# Side chains at an antibody interface with a ubiquitin-like domain

Our target is a ubiquitin-like domain-containing protein from Cypriniformes.

Target sequence: MEFQVYLKINKDTIKTITLATSNEAIGKPTVKDLKKKALSHFPGVTDPEQLRLIYNGKDLEGDEKLEHYGIQKLDVIQAIMKMRGGKEIPRTQAMACMFFSM

Starting antibody Fv, with each chain numbered sequentially: VH: QVQLVQSGAEVKKPGSSVKVSCKASGYTFDNYTISWVRQAPGQGLEWIGGILTMLDDANYNAKFQGRVTITVDKSTTTAYMELSSLRSEDTAVYFCARSDLERPFYGMDVWGQGTTVTVSS VL: DIQMTQSPSSLSASVGDRVTITCKASQSIFSRLAWYQQKPGKAPKFLIYAASSLESGVPDRFSGSGSGTDFTLTISSLQPEDFATYFCQQNKDWPRTFGQGTKLEIK

The two are predicted to dock like this:
């Protein structure tokens, strides 16, 4: 039995994230755990705290368990990269930076 | 205008299959899930299953597992529900409905008009 | 599966009356509950989400309350267009499940 959520990483991309593989582990994952699993979908990001997770319109706090927010199996969680100083990097700007660094 | 338009009524024999379509328009198809809900005559509502349209990833009520297949065609923004091995108790109105992917506490906000499926011998 | 039990199954009321419909979950669903209105021959119409939040365009005579297992839909002053069947629905777990419905009739 798996506890999976969907992670929406941009308007065109959703990924399935498995957070637990047994009933005993369901509800134990933290926001930080989810951020760590999400890193592979954000090239160049190595610190989970550079990601902002949004669920039901609210920012998720890193040390909280997912169950604290009422997150259930197959719910969709939005993942956004933070800008310098904690603000989001505009999508157009982030893509331009990746283009020039190649 | 956001709408879900379903295929027409069907009369089927026991043991056969039915495939109902649900054409979405007026919104970004990939931003919503599509659920299928049925209502037998004089009865309540029963969730059959749903699909995350962006991933083509379906989830089913165990009651129907093995008899139902839910799919999408993104090029036509159409969802389908196929129910096989039909029985008389499958006679119902079948609805499709959408739910916002980013509002998990939200309900099914737009519904199709319903498709009557009658299973008789 | 989470069972949703509505009461009453049917109810007769007059225009202007205050009515209350209840919905009980077989286990805690926190506040992950929606209410729908359905008229004969029509699809359900979405009214309330998260137990107490009104959908846009729904008249404020409708209100929802509750959390955990016990929930209430209240119509503070019935209008002629409110005579319909009402369903609750939990979205806490899979499969999604509905209450059996409450038919509200004019009398």

Every structure and outcome here is computed by a predictive model, and none is measured.

## CDR-L1 and CDR-H2

We begin with light-chain R32G, which is predicted to be harmful. Consider what this CDR-L1 arginine does in the starting design. It forms a salt bridge with the target's Asp75, hydrogen bonds to Tyr55 and the backbone of Gly70, and rests against Gln72. Glycine has no side chain to do any of that, and the model cannot place the variant on the target with confidence. The starting design remains the parent sequence, meaning the best so far and the one on which we build.

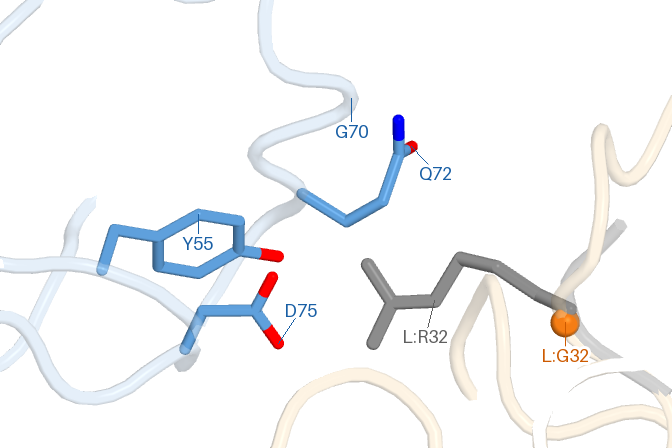
Light-chain R32G is laid onto the parent's pose, with the old side chain in gray, the new residue in orange, and target Tyr55, Gly70, Gln72 and Asp75 in blue. In every panel, a dashed line is a polar contact in that particular model; a bond that most other predictions lack is treated as absent in the text.

Over in CDR-H2, heavy-chain L52I is also predicted to be harmful. The parent's leucine lies against Tyr6 and Ile14, both on strands of the target. Isoleucine is the same size and similarly hydrophobic, yet the variant has no dependable pose. It branches closer to the backbone, so we might infer that this spot is sensitive to shape.

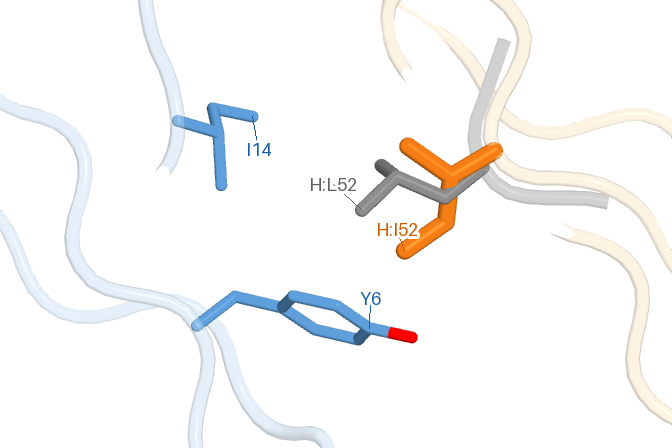
Heavy-chain L52I is shown beside target Tyr6 and Ile14.

Now take heavy-chain L52D and M54H together, a pair predicted to be harmful. In the parent, heavy-chain Met54 joins Leu52 in covering the target's Ile14. Putting a charge and a polar ring against that nonpolar surface plausibly costs more in lost hydration than it returns. But the variant's placement is uncertain, and we cannot divide the blame between the substitutions.

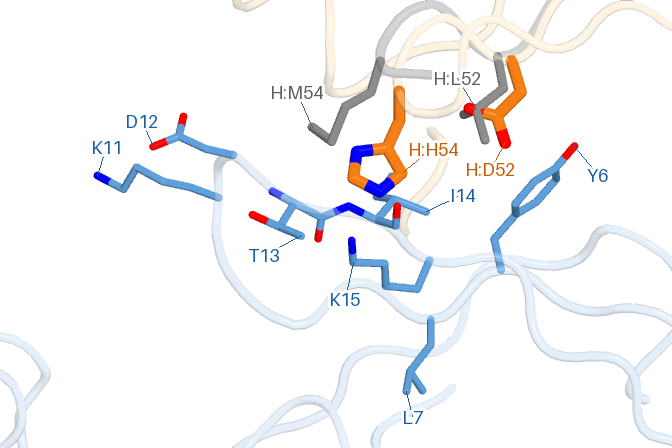
Heavy-chain L52D and M54H are overlaid on the parent's pose, near target Tyr6, Leu7 and the stretch from Lys11 to Lys15.

## CDR-H3 and the loops around it

The variant combining heavy-chain P104L with light-chain R32Q is predicted to be harmful. The proline, in CDR-H3, normally sits against Tyr55 and Asn56 in a target loop, and its ring restricts the antibody's backbone. Leucine lifts that restriction, while glutamine on the light chain lacks the charge for a salt bridge with target Asp75. Either could matter, and no reliable complex emerges to help us choose.

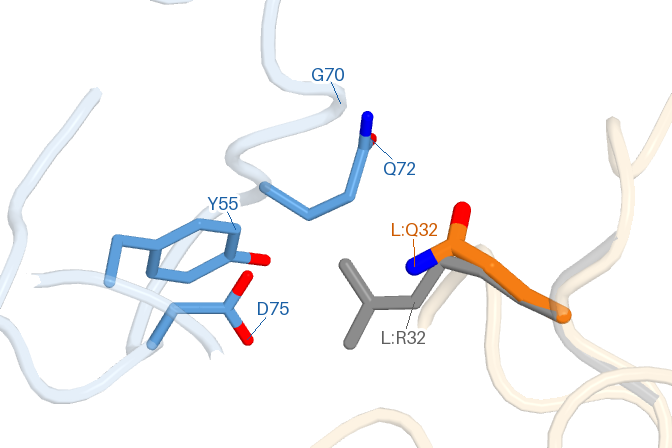
Light-chain R32Q is superimposed on the parent's pose, with target Tyr55, Gly70, Gln72 and Asp75.

One step along CDR-H3, heavy-chain F105Q is predicted to be probably harmful, so keep some doubt in mind. The phenylalanine leans on the same target residues, Tyr55 and Asn56. A flexible glutamine may give up that contact without settling into a useful one of its own, though the model leaves its position unresolved.

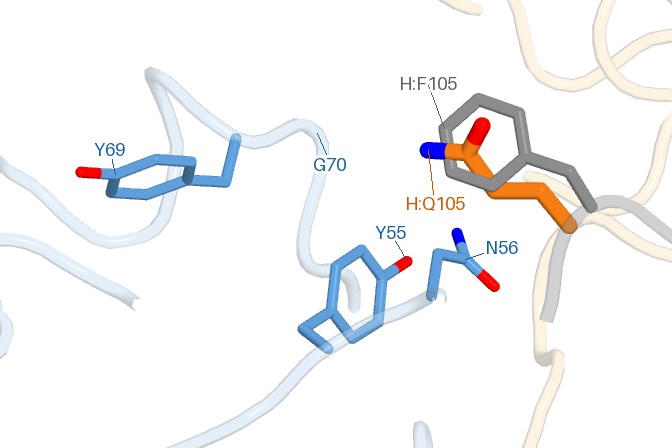
Heavy-chain F105Q appears with target Tyr55, Asn56, Tyr69 and Gly70.

Back in CDR-H2, the prediction for heavy-chain L55F is that it is harmful. This leucine shares the target's Tyr6 and Ile14 with heavy-chain Leu52. Phenylalanine keeps the position hydrophobic, but its broad, rigid ring may be too much for the space. That is only an inference, since the variant finds no convincing orientation on the target.

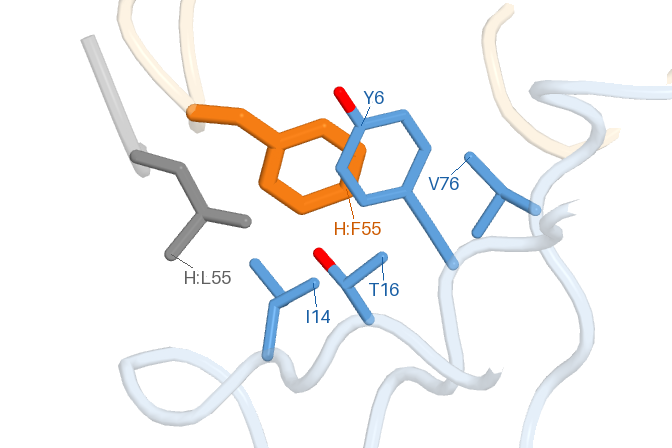
Heavy-chain L55F is drawn with target Tyr6, Ile14, Thr16 and Val76.

Changing both loops at once, with heavy-chain M54A and P104Q, is predicted to be harmful as well. Alanine removes most of the side chain that reaches target Ile14, and glutamine replaces the compact ring beside target Tyr55 and Asn56. We have no trustworthy pose and cannot separate the effects. The parent sequence is still our starting design.

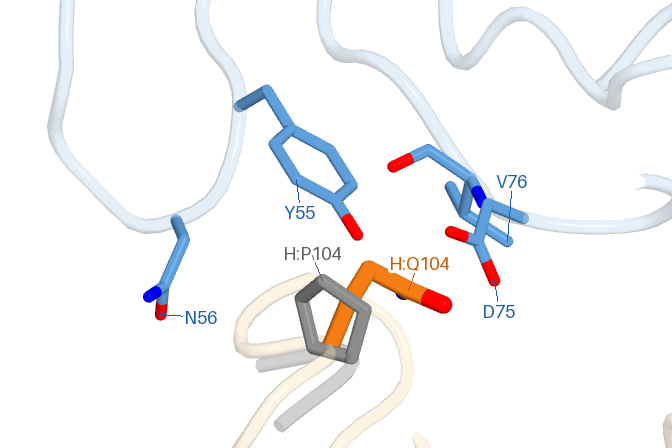
Heavy-chain P104Q is shown among target Tyr55, Asn56, Asp75 and Val76.

## From CDR-H1 across the target's loops

In CDR-H1, heavy-chain D30K is predicted to be very helpful. The aspartate has no consistent contact with the target, whereas the lysine forms a salt bridge with Asp12 in a target loop. Reversing the charge probably turns an unfavorable neighbor of Asp12 into a partner long enough to reach it. Notice that there are apparent costs: the lysine comes near the positive charge of target Lys11, and light-chain Arg32 loses its hydrogen bond to the backbone of target Gly70. The gain is large even so, and D30K enters the parent sequence.

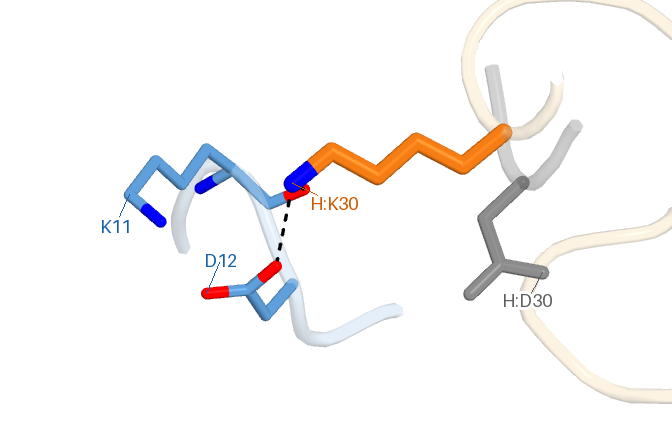
Heavy-chain D30K is shown beside target Lys11 and Asp12.

On that new parent, heavy-chain F105T is predicted to be helpful. The phenylalanine's contact with target Tyr55 goes, but threonine stays against target Asn56 and adds a hydrogen bond to it. Why would threonine help when glutamine, also polar, probably hurts? A reasonable reading is that a short, branched side chain holds its hydroxyl at a suitable distance, while glutamine is too long and mobile. We carry F105T forward.

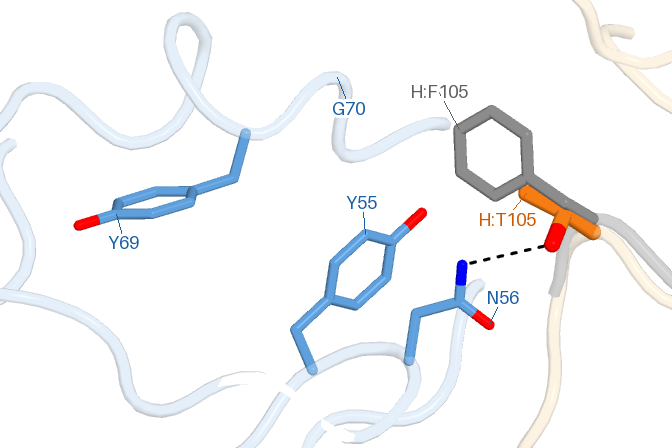
Heavy-chain F105T is drawn with target Tyr55, Asn56, Tyr69 and Gly70.

Next comes heavy-chain L52T with light-chain R32K, predicted to be very harmful. Threonine offers less nonpolar surface than leucine to target Tyr6 and Ile14. Lysine keeps the positive charge but lacks arginine's flat, branched tip, which may be what lets one residue engage target Tyr55 and Asp75 together. The model cannot dock this variant with any certainty, and the pair does not tell us how lysine would fare alone.

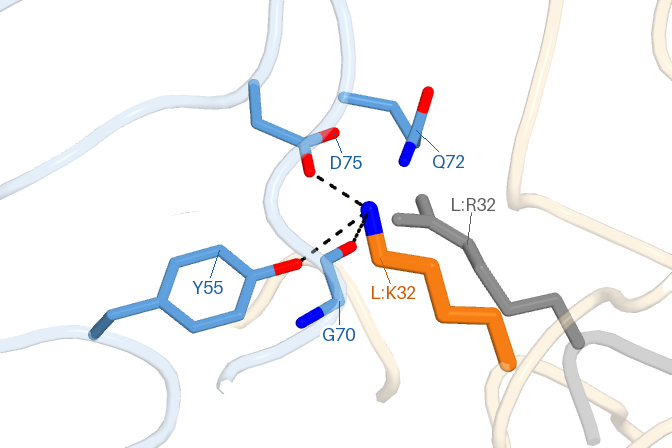
Light-chain R32K appears with target Tyr55, Gly70, Gln72 and Asp75.

Heavy-chain P104L, this time by itself, is predicted to be strongly harmful. In the current parent, the proline nestles against target Tyr55, Asn56 and Asp75; with leucine, the complex is no longer well defined. Here we can assign the loss to this position. The proline's compact shape, its hold on the loop's backbone, or both, seem to matter, and it stays.

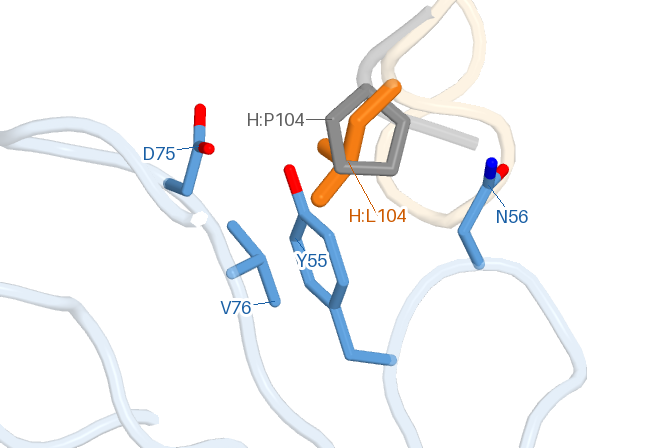
Heavy-chain P104L is shown with target Tyr55, Asn56, Asp75 and Val76.

## CDR-H2 against the target's strands

Placing lysines in CDR-H2, through heavy-chain M54K and L55K, is predicted to be very harmful. In this parent, heavy-chain Met54 lies along target Lys8 and the run from Lys11 to Ile14. Its replacement still touches target Asp12 and Ile14 and hydrogen bonds to the backbone of Lys11, but it brings a positive charge close to Lys8. Heavy-chain Lys55 keeps contact with target Tyr6 and Ile14 and also meets Lys15, while light-chain Trp94 gains contact with target Lys73. Charge repulsion and the cost of burying lysines probably outweigh those additions, although neither substitution is tested alone.

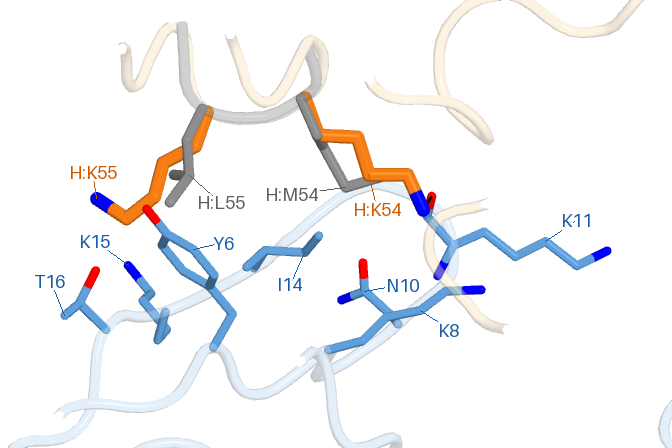
Heavy-chain M54K and L55K are drawn with target Tyr6, Lys8, Asn10, Lys11, Ile14, Lys15 and Thr16.

The variant with heavy-chain N31D and L55I is predicted to be helpful. At position 31, in CDR-H1, neither asparagine nor aspartate makes a lasting contact with the target. At position 55, isoleucine lies on target Tyr6 and Ile14 just as leucine does. So the contacts do not explain the gain, and we cannot credit one substitution over the other. Both join the parent sequence.

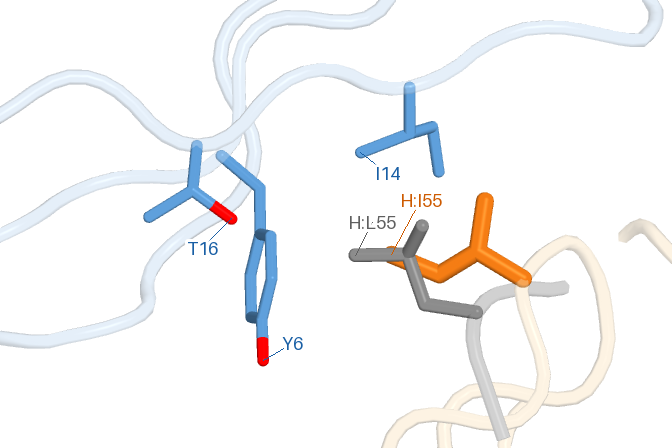
Heavy-chain L55I is shown beside target Tyr6, Ile14 and Thr16.

For heavy-chain M54Y, the predicted effect is very harmful. Tyrosine touches the same target residues as methionine, namely Lys8, Lys11, Asp12, Thr13 and Ile14, and it adds hydrogen bonds to the backbone of Asn10, Lys11 and Asp12. Nothing in those contacts accounts for the loss. Perhaps a slender, flexible, nonpolar side chain follows this surface more easily than a rigid ring. The point to remember is that extra hydrogen bonds in a model do not guarantee a better design. We keep methionine.

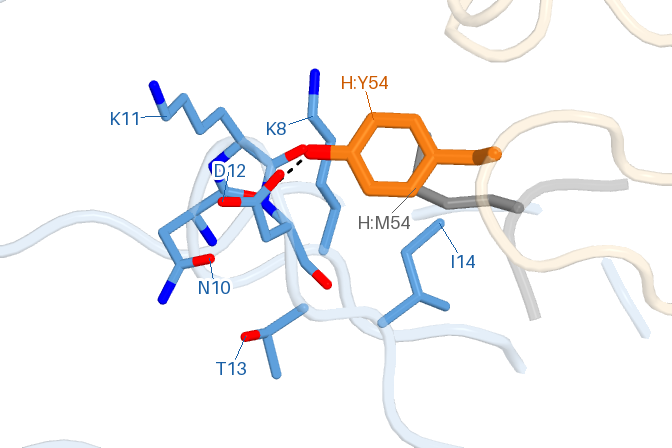
Heavy-chain M54Y appears with target Lys8 and the stretch from Asn10 to Ile14.

In the same loop, heavy-chain L52K is predicted to be severely harmful. Leucine touches both Tyr6 and Ile14 on the target, while lysine keeps only Tyr6. The disturbance also spreads. Heavy-chain Asp57 no longer rests against target Tyr6, heavy-chain Pro104 loses contact with target Asn56, and light-chain Trp94 loses its hydrogen bond to the backbone of target Lys73. A new backbone hydrogen bond between heavy-chain Thr105 and target Asn56 does not compensate. A charge at this hydrophobic spot seems to shift how the whole antibody sits, and the parent sequence is unchanged.

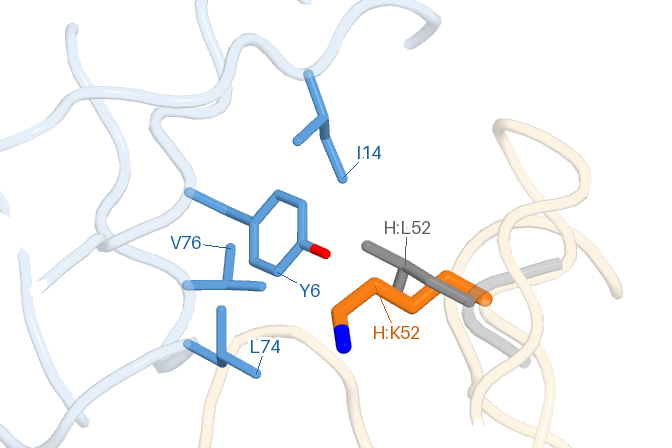
Heavy-chain L52K is drawn with target Tyr6, Ile14, Leu74 and Val76.

## The interface as a whole

The best design overall carries heavy-chain D30K, N31D, L55I and F105T with the original light chain. Together, these substitutions are predicted to be very helpful relative to the start, and the interface is modelled with confidence.

Final sequence: VH: QVQLVQSGAEVKKPGSSVKVSCKASGYTFKDYTISWVRQAPGQGLEWIGGILTMIDDANYNAKFQGRVTITVDKSTTTAYMELSSLRSEDTAVYFCARSDLERPTYGMDVWGQGTTVTVSS VL: DIQMTQSPSSLSASVGDRVTITCKASQSIFSRLAWYQQKPGKAPKFLIYAASSLESGVPDRFSGSGSGTDFTLTISSLQPEDFATYFCQQNKDWPRTFGQGTKLEIK

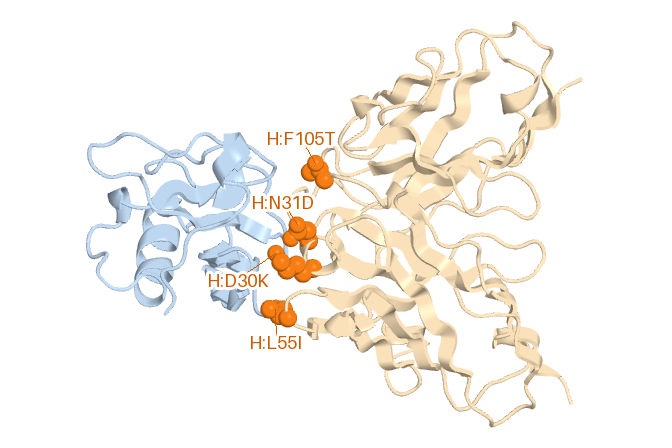
The whole final complex is shown with the target in pale blue, the antibody in pale orange, and the side chains that differ from the start as orange spheres.

So what does this target want from a binder? Over its Tyr6 and Ile14, the predictions favor nonpolar side chains of particular shapes: leucine at heavy-chain 52, methionine at 54, and an aliphatic residue at 55, where isoleucine is supported only in company with heavy-chain Asp31. At the target's loops, they favor heavy-chain Lys30 opposite Asp12, heavy-chain Pro104 against Tyr55 and Asn56, a short hydrogen-bonding residue such as heavy-chain Thr105 beside Asn56, and light-chain Arg32 spanning Tyr55 and Asp75.

The final model also has salt bridges from heavy-chain Glu102 to target Lys8 and from light-chain Asp93 to target Lys73, along with heavy-chain Leu101 on target Val76 and light-chain Trp94 on target Leu74, though no variant tests those positions.

The predictions argue against charges or aromatic rings at heavy-chain 52, 54 and 55, against replacing heavy-chain Pro104, and against stripping away light-chain Arg32. They favor matching shape as closely as chemistry, since at heavy-chain 52 even isoleucine is predicted to be a harmful stand-in for leucine.